A minibinder against a general stress protein from Bacillaceae

The target, a general stress protein from Bacillaceae, has the sequence: MSLIQLQNEQDWNLVKEQKKRLIIMKNSTTCPVSHEAFKEYQKFASENEEETLYYLNVQDSRPLSNLIADQTGVKHESPQVLIFEDDTVVWHDSHWNITNKKLTQANEKTKA

The starting binder, 91 residues long, has the sequence: DDYDEALERRLVAGYGGDDPILLRYLRIFKRRFRRLVRRRGIRSRRRIRRIFRRSLRLFISAMRFLRENGMEPNQDMLEDLDDNMEWIMRQ

Structure prediction before any mutation:
Amino acid sequence: MSLIQLQNEQDWNLVKEQKKRLIIMKNSTTCPVSHEAFKEYQKFASENEEETLYYLNVQDSRPLSNLIADQTGVKHESPQVLIFEDDTVVWHDSHWNITNKKLTQANEKTKA
Amino acid sequence: DDYDEALERRLVAGYGGDDPILLRYLRIFKRRFRRLVRRRGIRSRRRIRRIFRRSLRLFISAMRFLRENGMEPNQDMLEDLDDNMEWIMRQ
């Protein structure tokens, strides 16, 4: 299972076209809070090999990060994880709430 | 102005003391912190001090993180800091 970095709107549109369910993390490379959250996200990915997980780095992809906030009405935060079903955000959380445990719970809850 | 001088002195000393980059960004951090507290209308001195202590530890951690990774403080770090401080204030 892989973590796939998205760079721009074109990458985002392709993934949305291919996937009905989508998990993406907004990460910041200058932030220790994001660093710890990304470690938790990687652990979650390793325990959920059937899922393809996505992320963006705000430093590389700020326009995409803002586009997602505009499209969803979910305030941009970093770190932040969003779960989509059919272009609808069904769960999101941010900062110190991004843990493997909470991601696992959210993944199970939103699949039902 | 100075919500917890004792903690601030301790954390500055632990970082390396008289680092001019740290001291410059500490001043910027305190200005941004005060602006956010005012903007959100937080008036309780006890609550402001609690938020300040957590925010200050985060600031020092961010500065240490950048230094350990050979990075200099920049606008992205400040924007992350504002975002994280706002989250702390919502708790």

The site on the target includes a stretch from Ser28 to His35, a loop from Lys75 to Ser78, the segment from Ser94 to Asn97, and the helical residues Gln59 and Arg62. It offers hydroxyl groups, exposed rings and charges of both signs, and the binder meets it with its third and fourth helices. All structures and binding effects described here are inferred by computation, not observed. Each step changes the reference, meaning the best binder so far, and is judged against it.

The first step is Asn74Gln, in a binder loop where the asparagine only grazes the target's Thr30. It may render the binder, by prediction, less potent at binding than the reference. The longer glutamine grazes Thr30 too, so the contacts do not explain the loss. Asn74 stays.

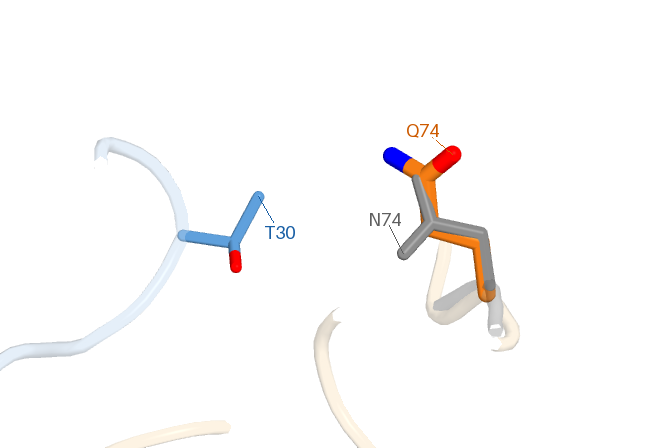
Asn74Gln beside the target's Thr30, with the old side chain gray, the new one orange and target residues blue. Dashes in these pictures mark polar contacts in a single prediction; a bond that most other predictions lack is treated as absent in the text.

Next comes Ala62Leu/Asp83Phe. Ala62, in helix 3, rests on the target's Pro32. Asp83, in helix 4, hydrogen-bonds to the backbone of the target's Ser78, close to the like charge of Glu77. As a result of these changes, predicted affinity drops sharply, and both are discarded. The model cannot place this binder reliably. Leucine may crowd the proline, and phenylalanine cannot make the hydrogen bond, but either or both could be responsible.

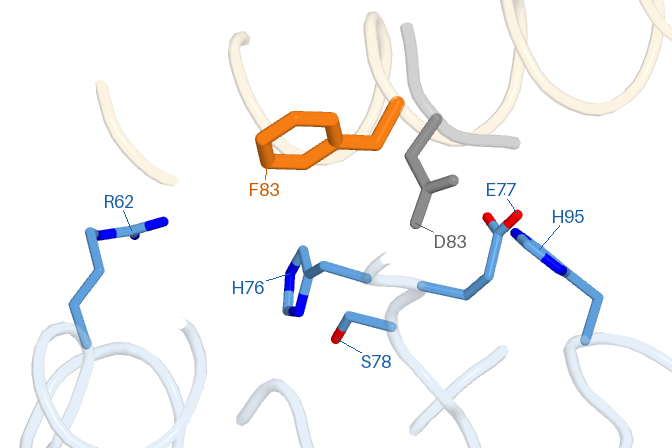
Asp83Phe with the target's Arg62, His76, Glu77, Ser78 and His95.

Met71Ile/Asn84Ser alters a loop methionine lying against the target's Thr30 and a helix 4 asparagine that hydrogen-bonds to the target's His95 and touches both His95 and Trp96. In terms of predicted binding, this is an improvement, and the variant becomes the reference. Ile71 has no lasting contact with the target, and Ser84 keeps only the contact with Trp96. A smaller residue at 84 may let the helix settle against the rings, though the two changes cannot be credited separately.

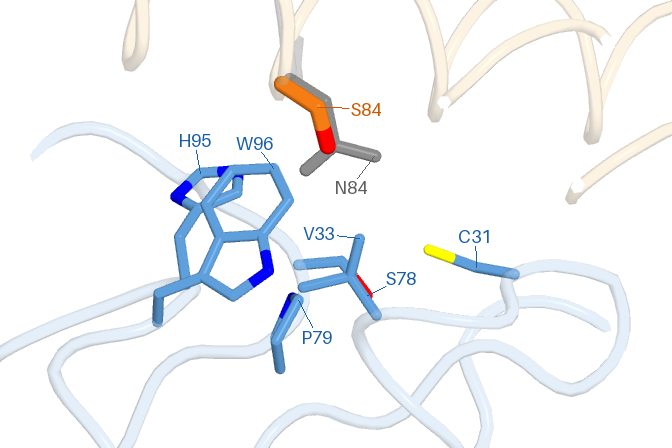
Asn84Ser with the target's Cys31, Val33, Ser78, Pro79, His95 and Trp96.

In Phe65Arg/Asp83Glu, the helix 3 phenylalanine being replaced covers the target's Thr30, Cys31, Pro32 and His35, while Asp83 in this reference only brushes the target's His76, Glu77, Ser78 and His95. Modelled against the target, the variant shows a loss in affinity and is set aside. Arg65 retains Pro32 and His35, hydrogen-bonding to the latter, but leaves Thr30 and Cys31. Glu83 and the binder's Asp80 gain hydrogen bonds to Ser78, and the binder's Leu58 reaches the target's Pro32 and Val33. These additions may not repay the loss of a broad aromatic face, although Glu83 could share the blame.

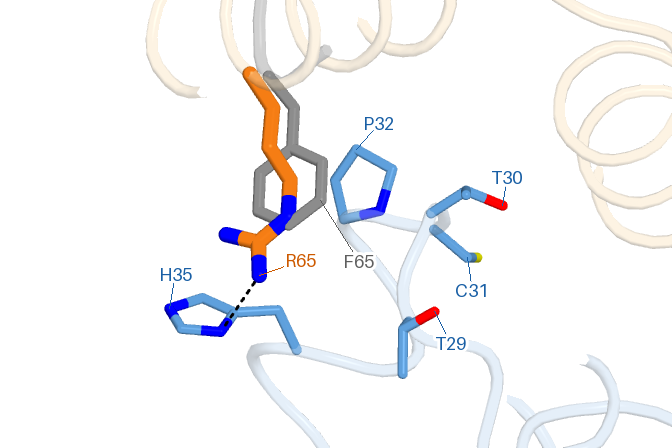
Phe65Arg with the target's Thr29, Thr30, Cys31, Pro32 and His35.

Asp1Glu concerns the binder's first residue, which has no stable contact with the target. Should the binder carry it, affinity is expected to hold about steady. Glutamate keeps the same charge and likewise stays clear of the interface. The reference is unchanged.

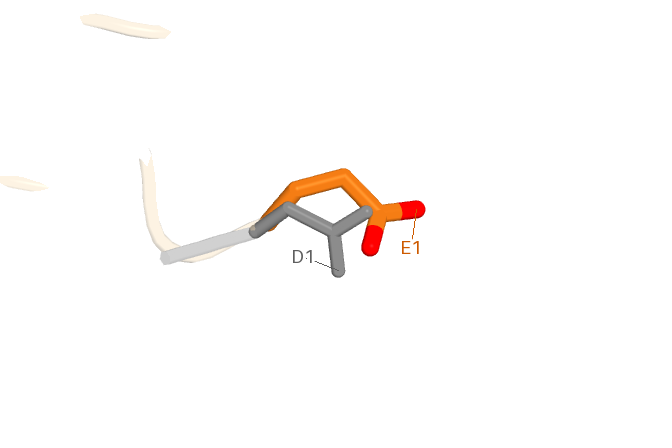
Asp1Glu, with no target residue near enough to be drawn.

Phe65Glu/Arg90Ala replaces the ring over the target's Thr30, Cys31, Pro32 and His35, along with a helix 4 arginine that pairs with the target's Glu77 while lying near the positive Lys75. The pair may render the binder far less potent in the model, and is dropped. Glu65 scarcely reaches Cys31 and Pro32, and Ala90 loses touch with the target. The binder's Leu58 picks up Val33, but its Glu79 loses a salt bridge to the target's Arg62 and its Ser84 leaves Trp96. Giving up nonpolar cover and charge pairing together probably loosens the whole interface.

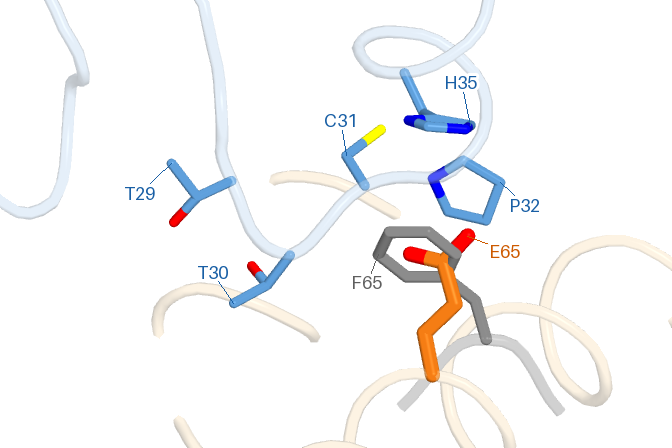
Phe65Glu with the target's Thr29, Thr30, Cys31, Pro32 and His35.

Asp80Leu/Ile88Lys falls within helix 4. Asp80 hydrogen-bonds to the target's Ser28 and Thr30 and sits against Cys31, while Ile88 leans on the target's Trp96. With these changes, computed affinity decreases steeply, so neither is kept. No dependable arrangement of the complex emerges. Leucine cannot accept hydrogen bonds, and lysine brings a charge to a nonpolar contact, so each is a plausible cause.

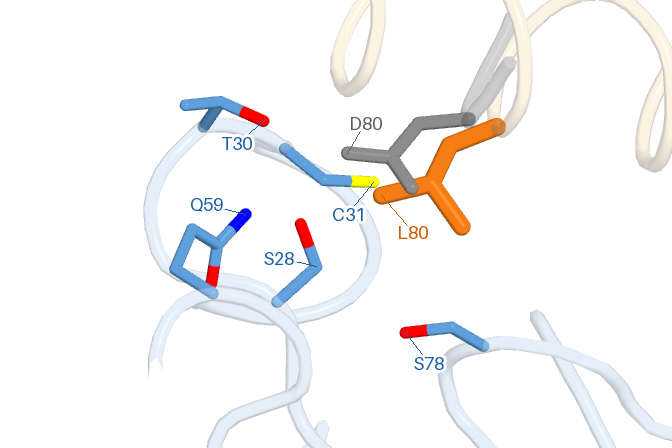
Asp80Leu, laid onto the reference's pose, with the target's Ser28, Thr30, Cys31, Gln59 and Ser78.

Leu58Asp/Leu66Arg exchanges two helix 3 leucines, which touch the target's Trp96 and Thr30 respectively. For predicted binding, this is a long way backward from the reference, which stands. The variant's position on the target is uncertain. Charged groups are costly to shield from water, which may make them poor substitutes at one or both of these contacts.

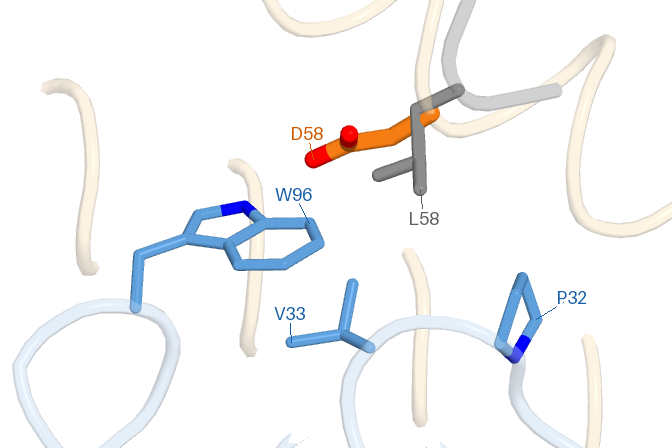
Leu58Asp with the target's Pro32, Val33 and Trp96.

Leu66Gln/Asn74Tyr involves the leucine resting on the target's Thr30 and the loop asparagine that grazes it. The computed result is a loss in affinity, and the variant is not adopted. Gln66 hydrogen-bonds to the Thr30 backbone, while Tyr74 makes no persistent contact. The new bond may be worth less than the leucine's packing, but replacing Asn74 has already proved unfavorable in the model and could account for the loss.

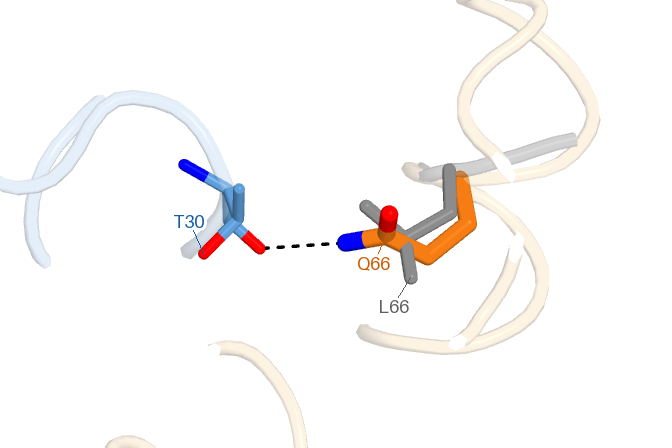
Leu66Gln beside the target's Thr30.

Asp80Ala/Ile88Asn returns to the aspartate bonded to the target's Ser28 and Thr30 and the isoleucine on its Trp96. Should the binder carry both changes, its predicted affinity will fall a long way, so the original residues remain. Again the model finds no trustworthy placement. Alanine is small, so crowding at 80 cannot explain both results at this pair of positions. What the variants share is the loss of the carboxylate at 80 and a more polar residue at 88.

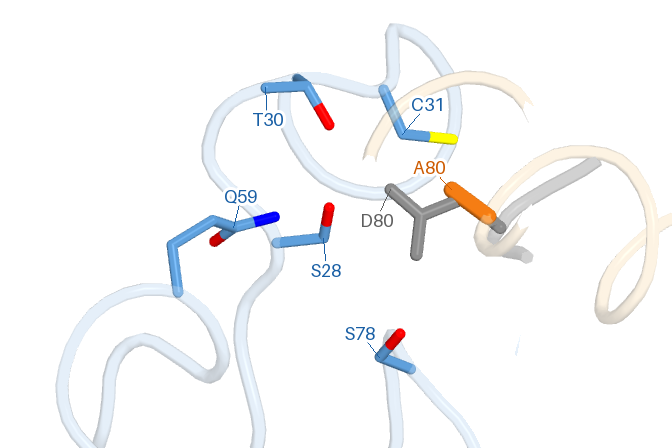
Asp80Ala with the target's Ser28, Thr30, Cys31, Gln59 and Ser78.

Ala62Ser adds a hydroxyl to the small binder residue on the target's Pro32. The model suggests it may render the binder more potent, and it joins the reference. Ser62 rests on the same proline with no new hydrogen bond to the target, leaving the gain unexplained by contacts. Together with the earlier leucine variant, it is consistent with a space suited to small side chains.

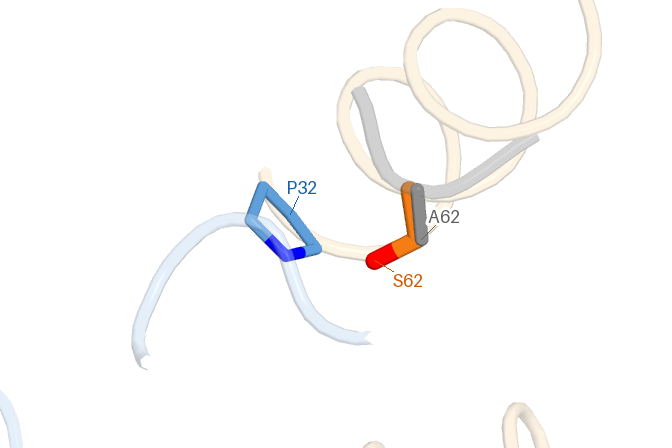
Ala62Ser beside the target's Pro32.

Val12Ile/Asn69Arg changes residues in helices 1 and 3, neither in regular contact with the target. As a result, predicted affinity increases, and both changes are carried forward. Ile12 remains away from the interface, Arg69 just reaches the target's His35, and the binder's Arg90 is no longer close to the target's Lys75. Reduced repulsion or a steadier binder fold might contribute, but the share of each change is unknown.

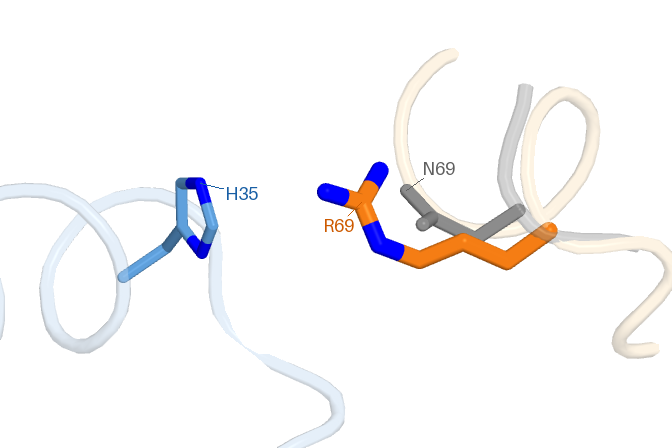
Asn69Arg beside the target's His35.

Trp87Leu replaces a helix 4 tryptophan that hydrogen-bonds to the target's Ser94 and lies against His95 and Trp96. In terms of modelled binding, it is a major setback, and Trp87 is retained. Leucine still touches both rings but has no hydrogen bond to Ser94. The binder's Ser84 also parts from Trp96, and its Arg90 is again near Lys75. Nonpolar character alone seems insufficient here, since the indole supplies both a wide flat surface and a hydrogen-bond donor.

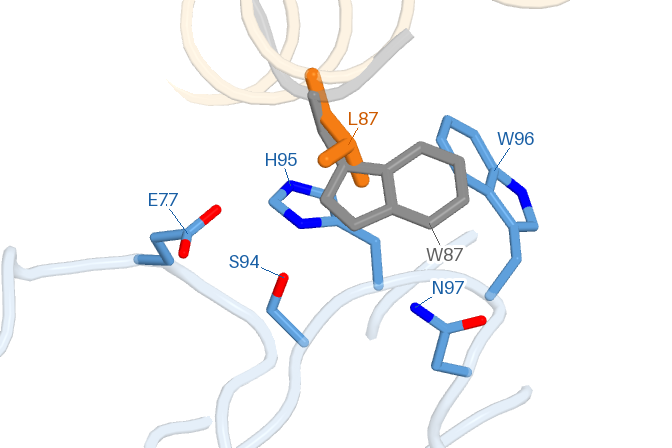
Trp87Leu with the target's Glu77, Ser94, His95, Trp96 and Asn97.

Leu58Met/Leu66Ile puts other nonpolar residues in place of the leucines on the target's Trp96 and Thr30. Modelled against the target, this variant shows a large loss in affinity and is discarded. Both new residues keep those partners, though the binder's Asp76 loses the contact it has with Thr30 in the reference. So modest a shift hardly explains the size of the loss. Shape may matter, as methionine is more flexible than leucine and isoleucine branches nearer the backbone.

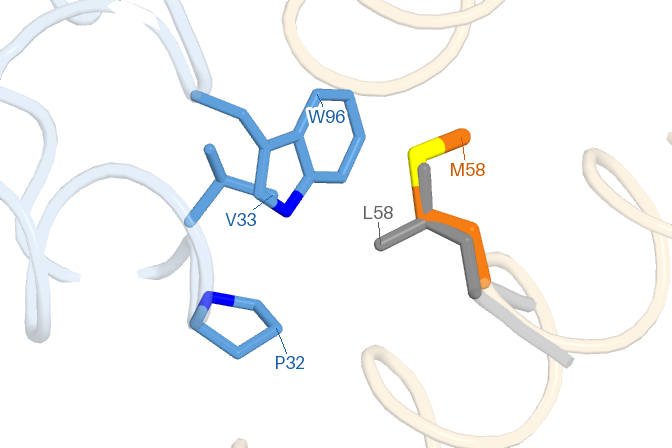
Leu58Met with the target's Pro32, Val33 and Trp96.

Asp83Ala shortens the aspartate that, in this reference, hydrogen-bonds to the backbone of the target's Ser78 and touches the similarly charged Glu77. Should the binder carry it, affinity is predicted to fall, so Asp83 stays. Alanine only skims the target's His95. The hydrogen bond and packing apparently outweigh any repulsion from Glu77.

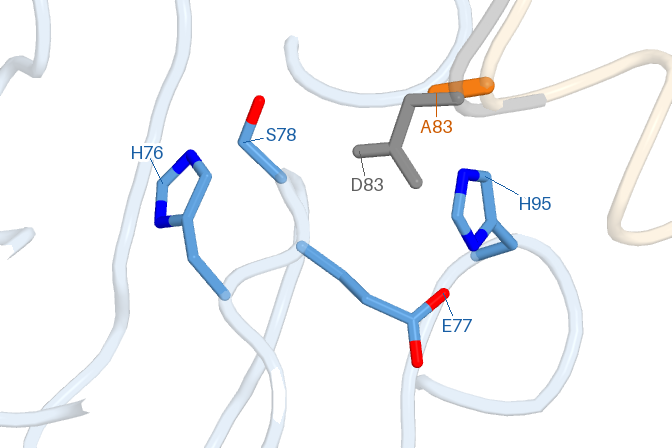
Asp83Ala with the target's His76, Glu77, Ser78 and His95.

Phe65Glu, now alone, replaces the ring spanning the target's Thr30, Cys31, Pro32 and His35. By computation, it may render the binder far less potent, and it is not kept. Glu65 makes only glancing contact with the target's Thr29, Cys31 and Pro32. The binder's Leu58 moves from Trp96 to Val33, its Asp76 leaves Thr30, and its Arg40 approaches the positive Lys75, while its Arg69 gains a hydrogen bond to the Thr29 backbone. The ring probably seats helix 3, and its loss could suffice to explain the earlier result with Arg90Ala.

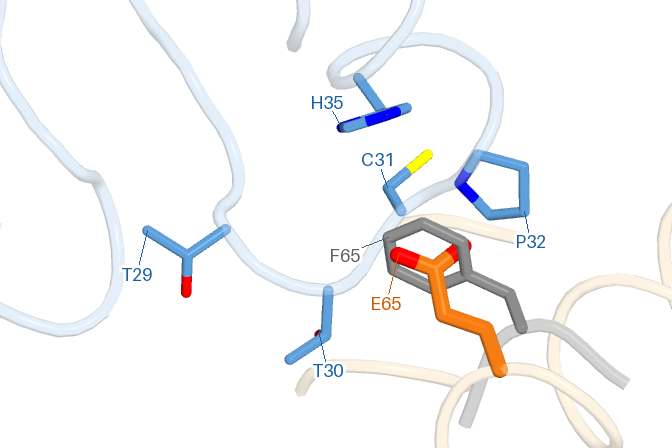
Phe65Glu, as a single change, with the target's Thr29, Thr30, Cys31, Pro32 and His35.

The best design overall carries Val12Ile/Ala62Ser/Asn69Arg/Met71Ile/Asn84Ser. It is predicted to bind far better than the starting binder, with a confidently modelled interface. Its sequence is: DDYDEALERRLIAGYGGDDPILLRYLRIFKRRFRRLVRRRGIRSRRRIRRIFRRSLRLFISSMRFLRERGIEPNQDMLEDLDDSMEWIMRQ

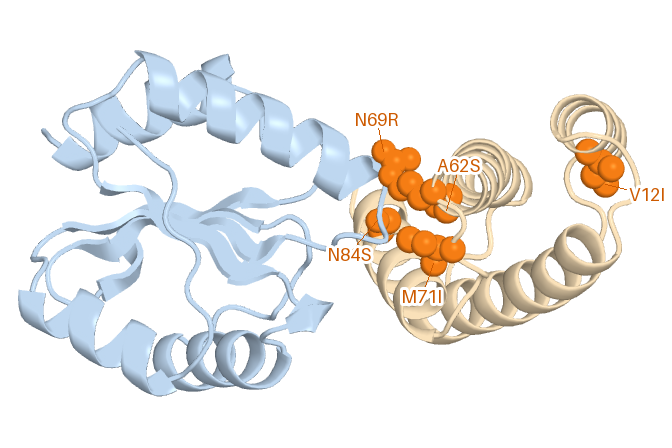
The final complex, with the target pale blue, the binder pale orange and the side chains that differ from the start as orange spheres.

For this target, the predictions favor aromatic residues at binder positions 65 and 87: phenylalanine across the target's Thr30, Cys31, Pro32 and His35, and tryptophan against its His95 and Trp96, bonded to Ser94. Around these they favor Leu58 and Ile88 on the target's Trp96 and Leu66 on its Thr30, although those positions were changed only in pairs. Serine suits binder position 62, over Pro32, and the best design also has it at 84, beside Trp96.

On the polar side, the predictions favor the binder's Asp83 at the Ser78 backbone and, on paired evidence, its Asp80 at Ser28 and Thr30. Salt bridges complete the modelled interface, joining the binder's Asp76 and Glu79 to the target's Arg62, Glu86 to the target's Lys75, and Arg90 to the target's Glu77, though none is tested alone. The predictions argue against charges at the nonpolar contacts, shrinking either aromatic residue, stripping the aspartates of their hydrogen bonds, and replacing the binder's Asn74. Even swapping the leucines for similar nonpolar residues may cost predicted affinity.